Mutating a nanobody against a Desulfobacterales HTH domain protein

The target was a DNA binding HTH domain-containing protein from Desulfobacterales.

Target sequence: MKVQQDKQTDYQDNTIFSPLLALPTLKQMVDCLIDEAISRTNNITEASKLLGISRQSLSKRIKRAKAYGRT

Starting nanobody, numbered sequentially rather than by an antibody scheme: QVQLQESGGGLVQAGGSLRLSCAASGRTSSIKATGWFRQAPGKEREFVATVNGFDDITVYADFVKGRFTLSRDNAKNMVYLQMNSLKPEDTAVYYCGAIRLPFLTRDESLYDYWGQGTQVTVSS

A model of the two together, with the target as the first chain:
């Protein structure tokens, strides 16, 4: 019998998402991560290094996030 | 780095209403979700309601049954719990908590910050 070796509940019980009543959107999670990176560095260039993207890409995302927040 | 302070508790007759407020100060931009919990004497703290800071999606505990409404005023860094049709079993200390991620959860261990609580007493 193979049942004892199967970790049937691992992927359901072991994630940070398991206790959530609703999943956040991709945009919400990305915005939170950007905010955290900027908070840690106070510098967009250093924040982009933490996020693993170019400074230009990060700047573009920040501009888009501000545009959406204005609506 | 974030401080939370509840207010608006008090003594009210059954069937009455109260509005609780949760005021946030400090690094309030780090708050991405807020929740209300309550604790009656001799009981464990229990989930009441939660809201995320982006789109006002709210989740309520089943016992609320439409009696409570959670709302936000981001300009004032305030979260409100409007409590209507109060019952004696709603008597408890009410706490607001905050999370630095946009997580809607009843799991109190995931909340980063807590207020000191405000007493609500509903007499029969």
């Amino acid at each position: 019998m193979k049942v004892q070796q199967d970790k049937q509940t691992d992927y359901q019980d072991n994630t940070i998402f398991s206790p959530l009543l609703a999943l956040p959107t991709l945009k919400q999670m990305v915005d939170c991560l950007i905010d955290e990176a900027i908070s840690r560095t106070n510098n967009i260039t250093e924040a982009s290094k933490l996020l693993g993207i170019s400074r230009q890409s990060l700047s573009k995302r920040i501009k888009r996030a501000k545009a959406y927040g204005r609506t | 780095q974030v401080q939370l302070q509840e207010s608006g508790g008090g003594l009210v007759q059954a069937g009455g209403s109260l509005r609780l407020s949760c005021a946030a100060s400090g690094r309030t931009s780090s708050i991405k979700a807020t929740g209300w919990f309550r604790q009656a004497p001799g009981k464990e703290r229990e989930f009441v309601a939660t809201v995320n800071g982006f789109d006002d999606i709210t989740v309520y505990a089943d016992f609320v049954k439409g009696r409570f409404t959670l709302s936000r005023d981001n300009a004032k860094n305030m979260v409100y719990l409007q409590m209507n049709s109060l019952k004696p079993e709603d008597t408890a200390v009410y706490y607001c908590g905050a999370i630095r991620l946009p997580f809607l959860t009843r799991d109190e261990s995931l909340y980063d910050y807590w207020g000191q609580g405000t007493q609500v007493t509903v007499s029969s």

All structures and binding effects here are computed predictions, and experiments might show something different.

1. The first candidate combined P102G and L104V in CDR3, and predicted affinity decreased sharply. In the starting design, binder Pro102 lay against target Pro24, Gln28, Met29 and Cys32, while binder Leu104 made a backbone-to-backbone hydrogen bond with target Leu21. The candidate could not be placed reliably on the target. Glycine lacks proline's nonpolar ring and rigidity, which may have mattered, but the two mutations could not be separated. The starting sequence remained the working design.

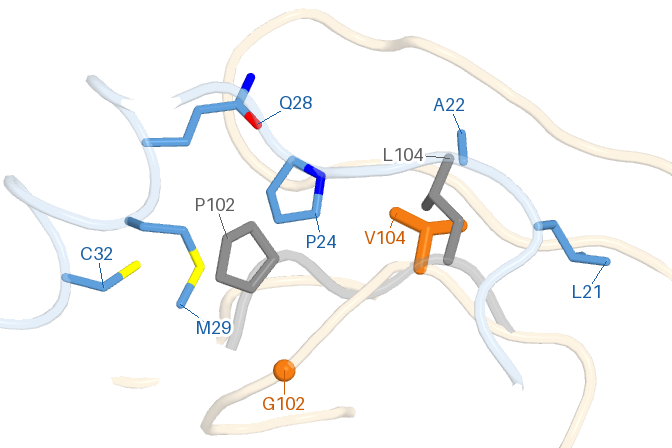
P102G and L104V laid onto the earlier design's pose near target Leu21, Pro24, Gln28, Met29 and Cys32, with old side chains gray, new ones orange and target residues blue. Dashes in these pictures mark polar contacts in a single prediction; the text counts only contacts that most of the models share.

2. Pairing V59R in CDR2 with F103G in CDR3 was predicted to weaken binding. Binder Val59 had rested on target Leu21, and binder Phe103 had covered a hydrophobic patch formed by target Ile16, Phe17, Leu20, Pro24 and Met29. No dependable binding pose emerged. Either putting a charge beside a leucine or stripping the ring from that patch could have been costly, and neither mutation was kept.

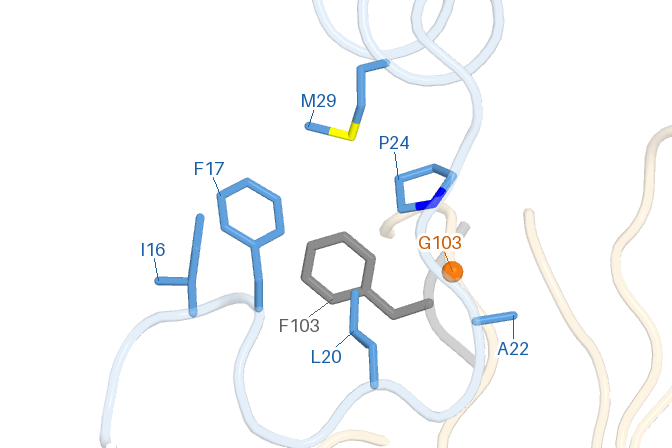
F103G with target Ile16, Phe17, Leu20, Pro24 and Met29.

3. With L104F alone, predicted binding was essentially unchanged. The backbone hydrogen bond to target Leu21 survived, and the new phenylalanine also packed against that residue. Binder Thr105, Arg106 and Asp107 gained contacts with target Leu20, Leu21 and Pro19, respectively. However, framework Phe47 left target Leu21, and binder Lys32 lost both its contact with target Cys32 and its salt bridge to target Asp35. Gains and losses apparently balanced, and the working design kept leucine.

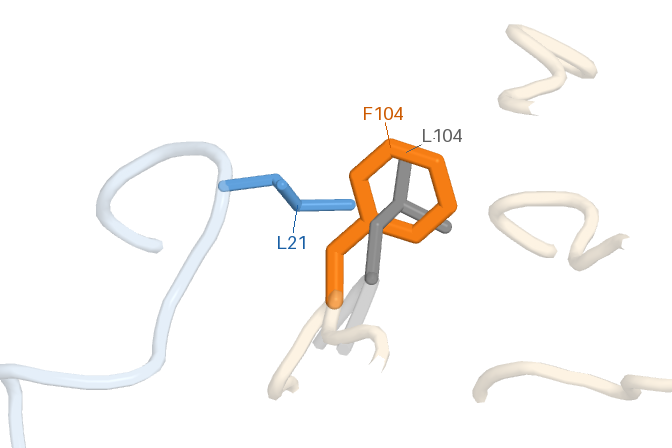
L104F beside target Leu21, with the old binder laid onto the new pose.

4. The CDR3 mutation D107E was computed to be neutral and was not adopted. Aspartate and glutamate each only grazed target Pro19, whose ring offers an acidic group no partner, so the extra length probably had little to act on. Binder Phe54 lost its contact with target Cys32 without evident cost.

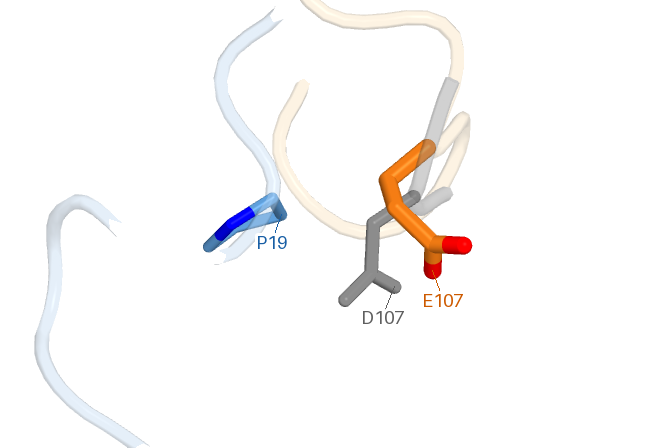
D107E next to target Pro19.

5. In CDR1, R27Y left predicted affinity about where it was. Binder Arg27 had formed a hydrogen bond with target Ser39, whereas tyrosine found no lasting contact, and binder Phe54 again slipped off target Cys32. The arginine's bond seemed to be worth little, as is common when water can replace a polar partner. The working design stayed the same.

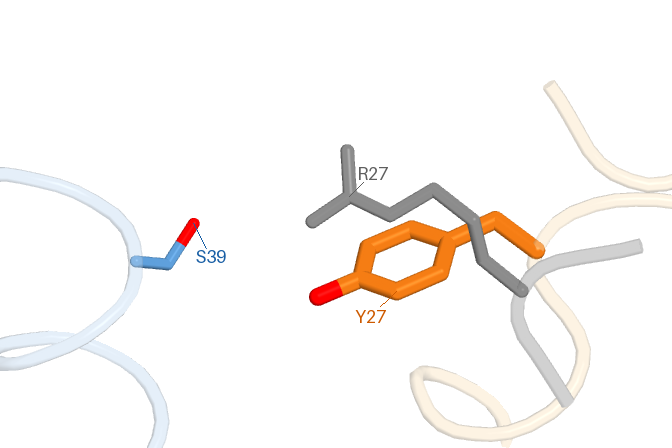
R27Y and target Ser39.

6. The next candidate, R27T, had no appreciable predicted effect and was set aside. The short threonine gave up the hydrogen bond to target Ser39 and made no stable contact in its place. Side chains of very different sizes had now scored alike here, suggesting that the position was peripheral.

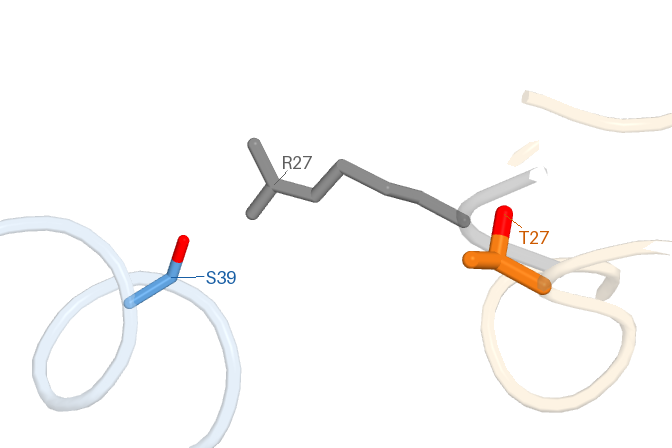
R27T and target Ser39.

7. When R27V was combined with D107S, predicted binding was again about the same. Valine did not engage target Ser39, and serine brushed target Pro19 as lightly as aspartate had. The binder could evidently shed these positive and negative charges together, consistent with neither being central to the interface. Neither mutation was carried forward.

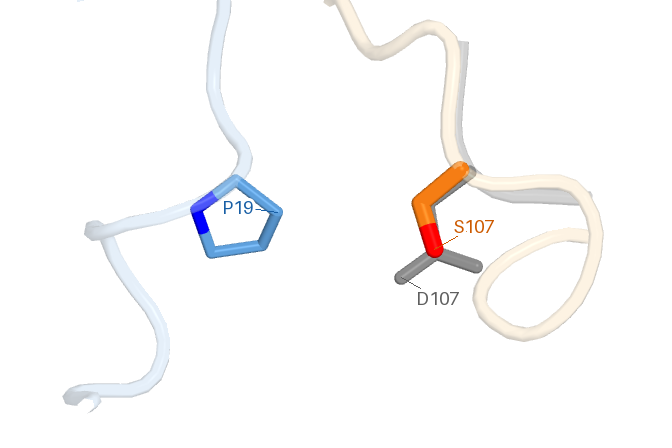
D107S next to target Pro19.

8. F103W was computed to be neither favorable nor unfavorable. Tryptophan still covered target Phe17, Leu20, Pro24 and Met29, but no longer contacted Ile16. The patch appeared to accept a larger aromatic side chain without rewarding the added bulk, so phenylalanine stayed.

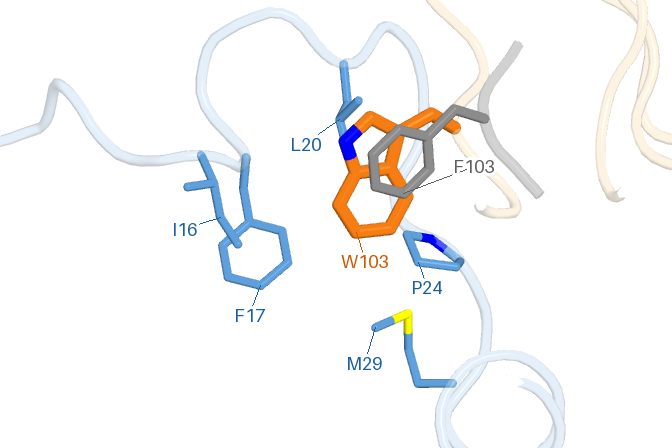
F103W among target Ile16, Phe17, Leu20, Pro24 and Met29.

9. For P102S, the predicted effect was strongly negative. Proline had fitted against target Pro24 and the helical residues Gln28, Met29 and Cys32, but with serine the complex had no reliable pose. This single mutation isolated the importance of binder Pro102, which was retained. Like glycine in the first candidate, serine offers less nonpolar surface and more backbone freedom, so both packing and the shape of CDR3 may have suffered.

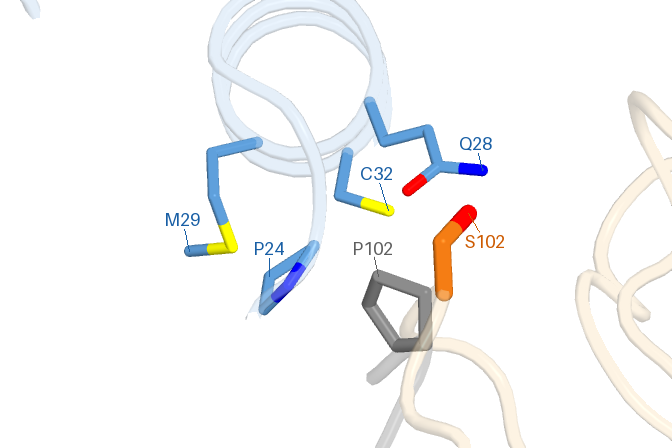
P102S with target Pro24, Gln28, Met29 and Cys32.

10. F54M in CDR2 came together with L104Q in CDR3, and predicted affinity increased substantially. Methionine lay against target Gln28 and Cys32, as phenylalanine had, and glutamine preserved the backbone hydrogen bond to target Leu21. Binder Asn52 gained a hydrogen bond to target Gln28, while binder Pro102 lost contact with that residue. A flexible methionine may have fitted the helix more easily than a rigid ring, but the contacts did not show which mutation was responsible. This candidate became the working design.

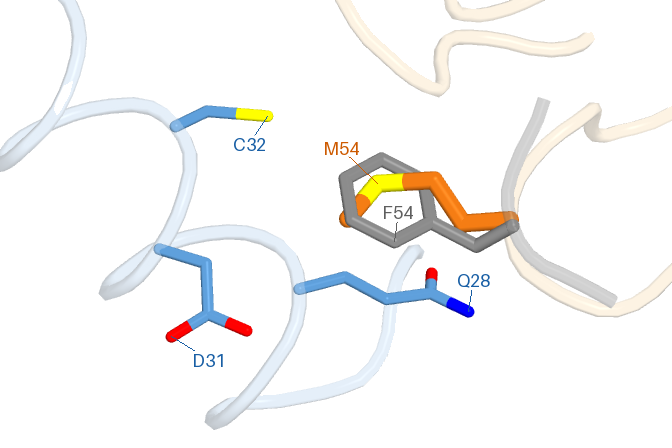
F54M with target Gln28, Asp31 and Cys32.

11. Adding I57R in CDR2 was predicted to strengthen binding. Isoleucine had made no persistent contact, whereas arginine formed a hydrogen bond with the backbone of target Leu23. Loops often leave backbone carbonyls available, and arginine has both the reach and the donor groups to meet them, which probably explained the gain. The working design now carried F54M, I57R and L104Q.

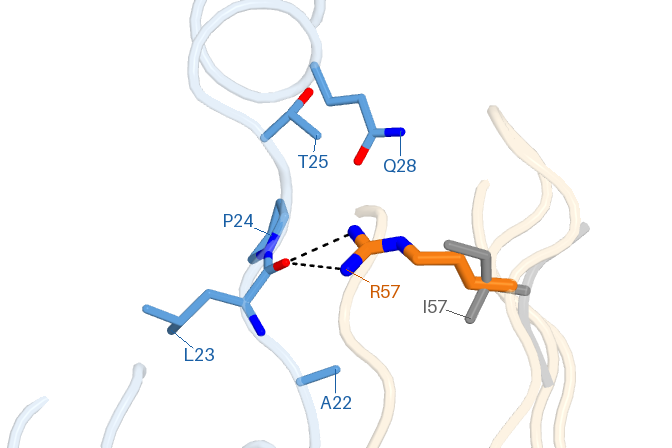
I57R with target Ala22, Leu23, Pro24, Thr25 and Gln28.

12. The combination of D55Q in CDR2 and F103V in CDR3 was computed to be highly unfavorable. Binder Asp55 had been hydrogen-bonded to target Gln28, and binder Phe103 had spanned the hydrophobic patch. The candidate yielded no trustworthy pose and was dropped. Valine was plausibly too small for the patch, although replacing the aspartate with a longer, neutral side chain could also have contributed.

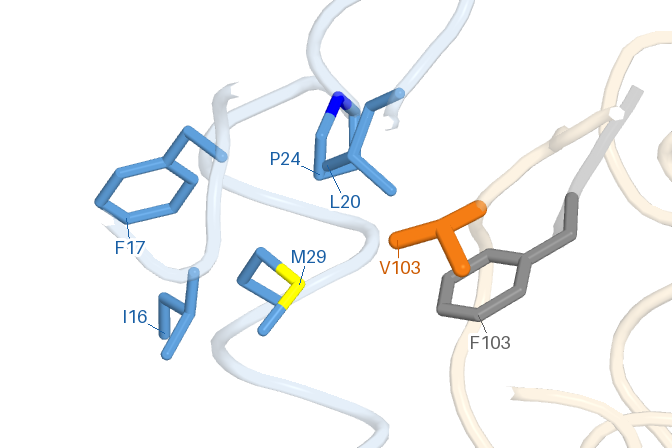
F103V among target Ile16, Phe17, Leu20, Pro24 and Met29.

13. With T50L in CDR2 and F103L in CDR3, predicted binding was greatly reduced. Binder Thr50 had been in marginal contact with target Leu21, and its replacement made no consistent contact. Leucine at 103 reached only target Leu20. Binder Phe47, Leu101 and Pro102 lost their contacts with target Leu21, Cys32 and Pro24, respectively. New contacts from binder Pro102 to target Gln28, Arg106 to Leu21 and Asp107 to Pro19 did not compensate. Poor coverage of the patch was a likely cause, though T50L may have shared the blame. Both mutations were discarded.

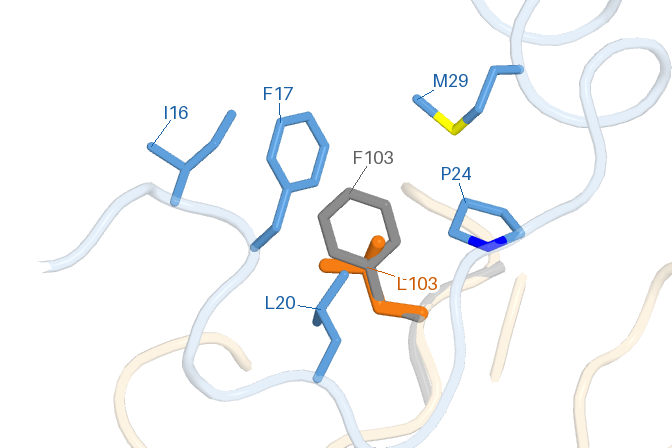
F103L among target Ile16, Phe17, Leu20, Pro24 and Met29.

14. Q104W on its own produced a large decrease in predicted affinity. Glutamine had held the backbone hydrogen bond to target Leu21, but the tryptophan candidate had no well-defined pose. Its bulk may have been hard to accommodate where the two backbones met. Because phenylalanine had been tolerated in the starting design, this did not establish a general rule against rings here. Glutamine stayed.

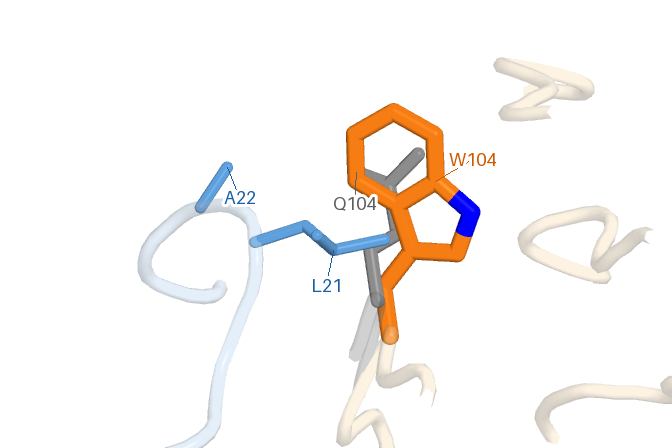
Q104W beside target Leu21 and Ala22.

15. Q104Y was predicted to weaken binding markedly, and the working design again kept glutamine. The backbone hydrogen bond to target Leu21 persisted. Binder Leu101 lost target Cys32, while binder Pro102, Arg106 and Asp107 gained contacts with target Gln28, Leu21 and Pro19, respectively. A similar shift had appeared in candidate 13, hinting at a less favorable seating of CDR3, but the contacts did not explain the size of the loss.

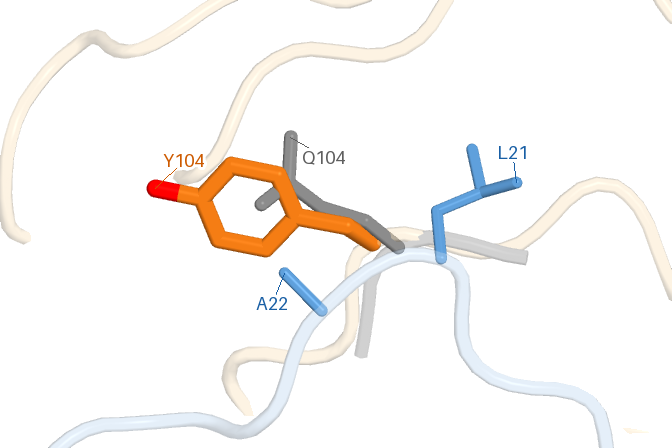
Q104Y beside target Leu21 and Ala22.

16. The CDR3 mutation R106N left predicted binding practically unchanged. Arginine had only skimmed target Leu21, whereas asparagine packed against it, and binder Asp107 settled onto target Pro19. Such contacts between polar side chains and nonpolar residues probably added little, and the mutation was not kept.

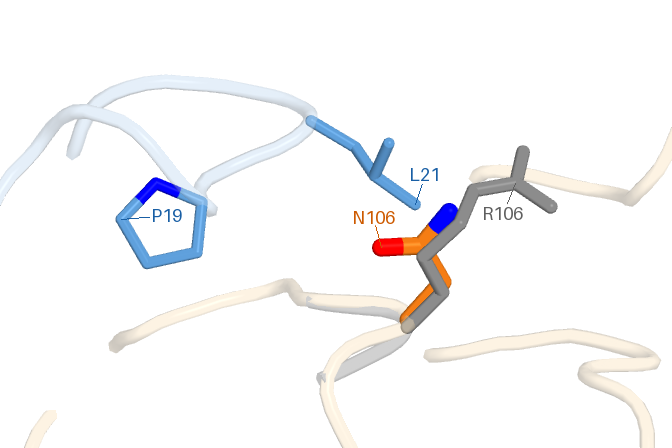
R106N with target Pro19 and Leu21.

The best design overall was candidate 11, carrying F54M, I57R and L104Q. Its predicted binding was much stronger than that of the starting nanobody, although confidence in the modelled interface was only moderate.

Final sequence: QVQLQESGGGLVQAGGSLRLSCAASGRTSSIKATGWFRQAPGKEREFVATVNGMDDRTVYADFVKGRFTLSRDNAKNMVYLQMNSLKPEDTAVYYCGAIRLPFQTRDESLYDYWGQGTQVTVSS

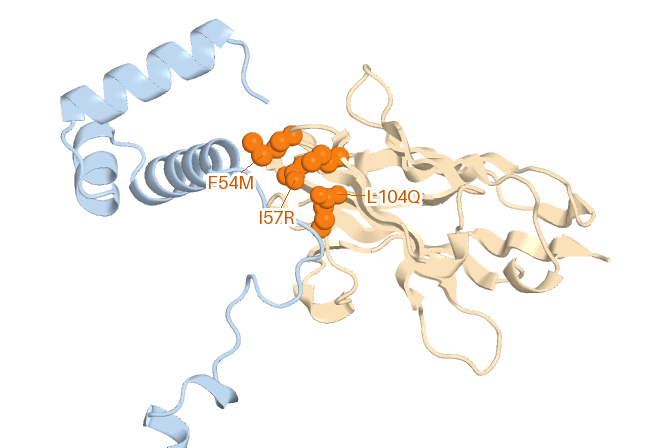
The whole final complex, with the target pale blue, the binder pale orange and side chains that differ from the start shown as orange spheres.

For this target, the predictions favored a CDR3 that combined nonpolar packing with hydrogen bonds to the target's backbone. Binder position 102 called for proline against target Pro24, Met29 and Cys32. Position 103 suited phenylalanine or tryptophan over the patch around target Phe17 and Leu20. Beside these, binder Gln104 and Thr105 bonded to the backbone of target Leu21 and Pro19, respectively, while binder Phe47 and Val59 packed on target Leu21 and binder Leu110 on target Pro19.

In CDR2, the predictions favored a long hydrogen-bond donor, arginine, at 57 to reach the backbone of target Leu23. Methionine at 54, against target Gln28 and Cys32, was favored as a pair with glutamine at 104, and binder Asn52 and Asp55 supplied polar partners for target Gln28.

The predictions argued against replacing binder Pro102 with a small, flexible residue, and against exchanging binder Gln104 for tyrosine or tryptophan. Every candidate with a smaller, nonaromatic residue at 103 also lost predicted affinity, although each carried a second mutation. The substitutions tried at binder positions 27, 106 and 107 made little predicted difference.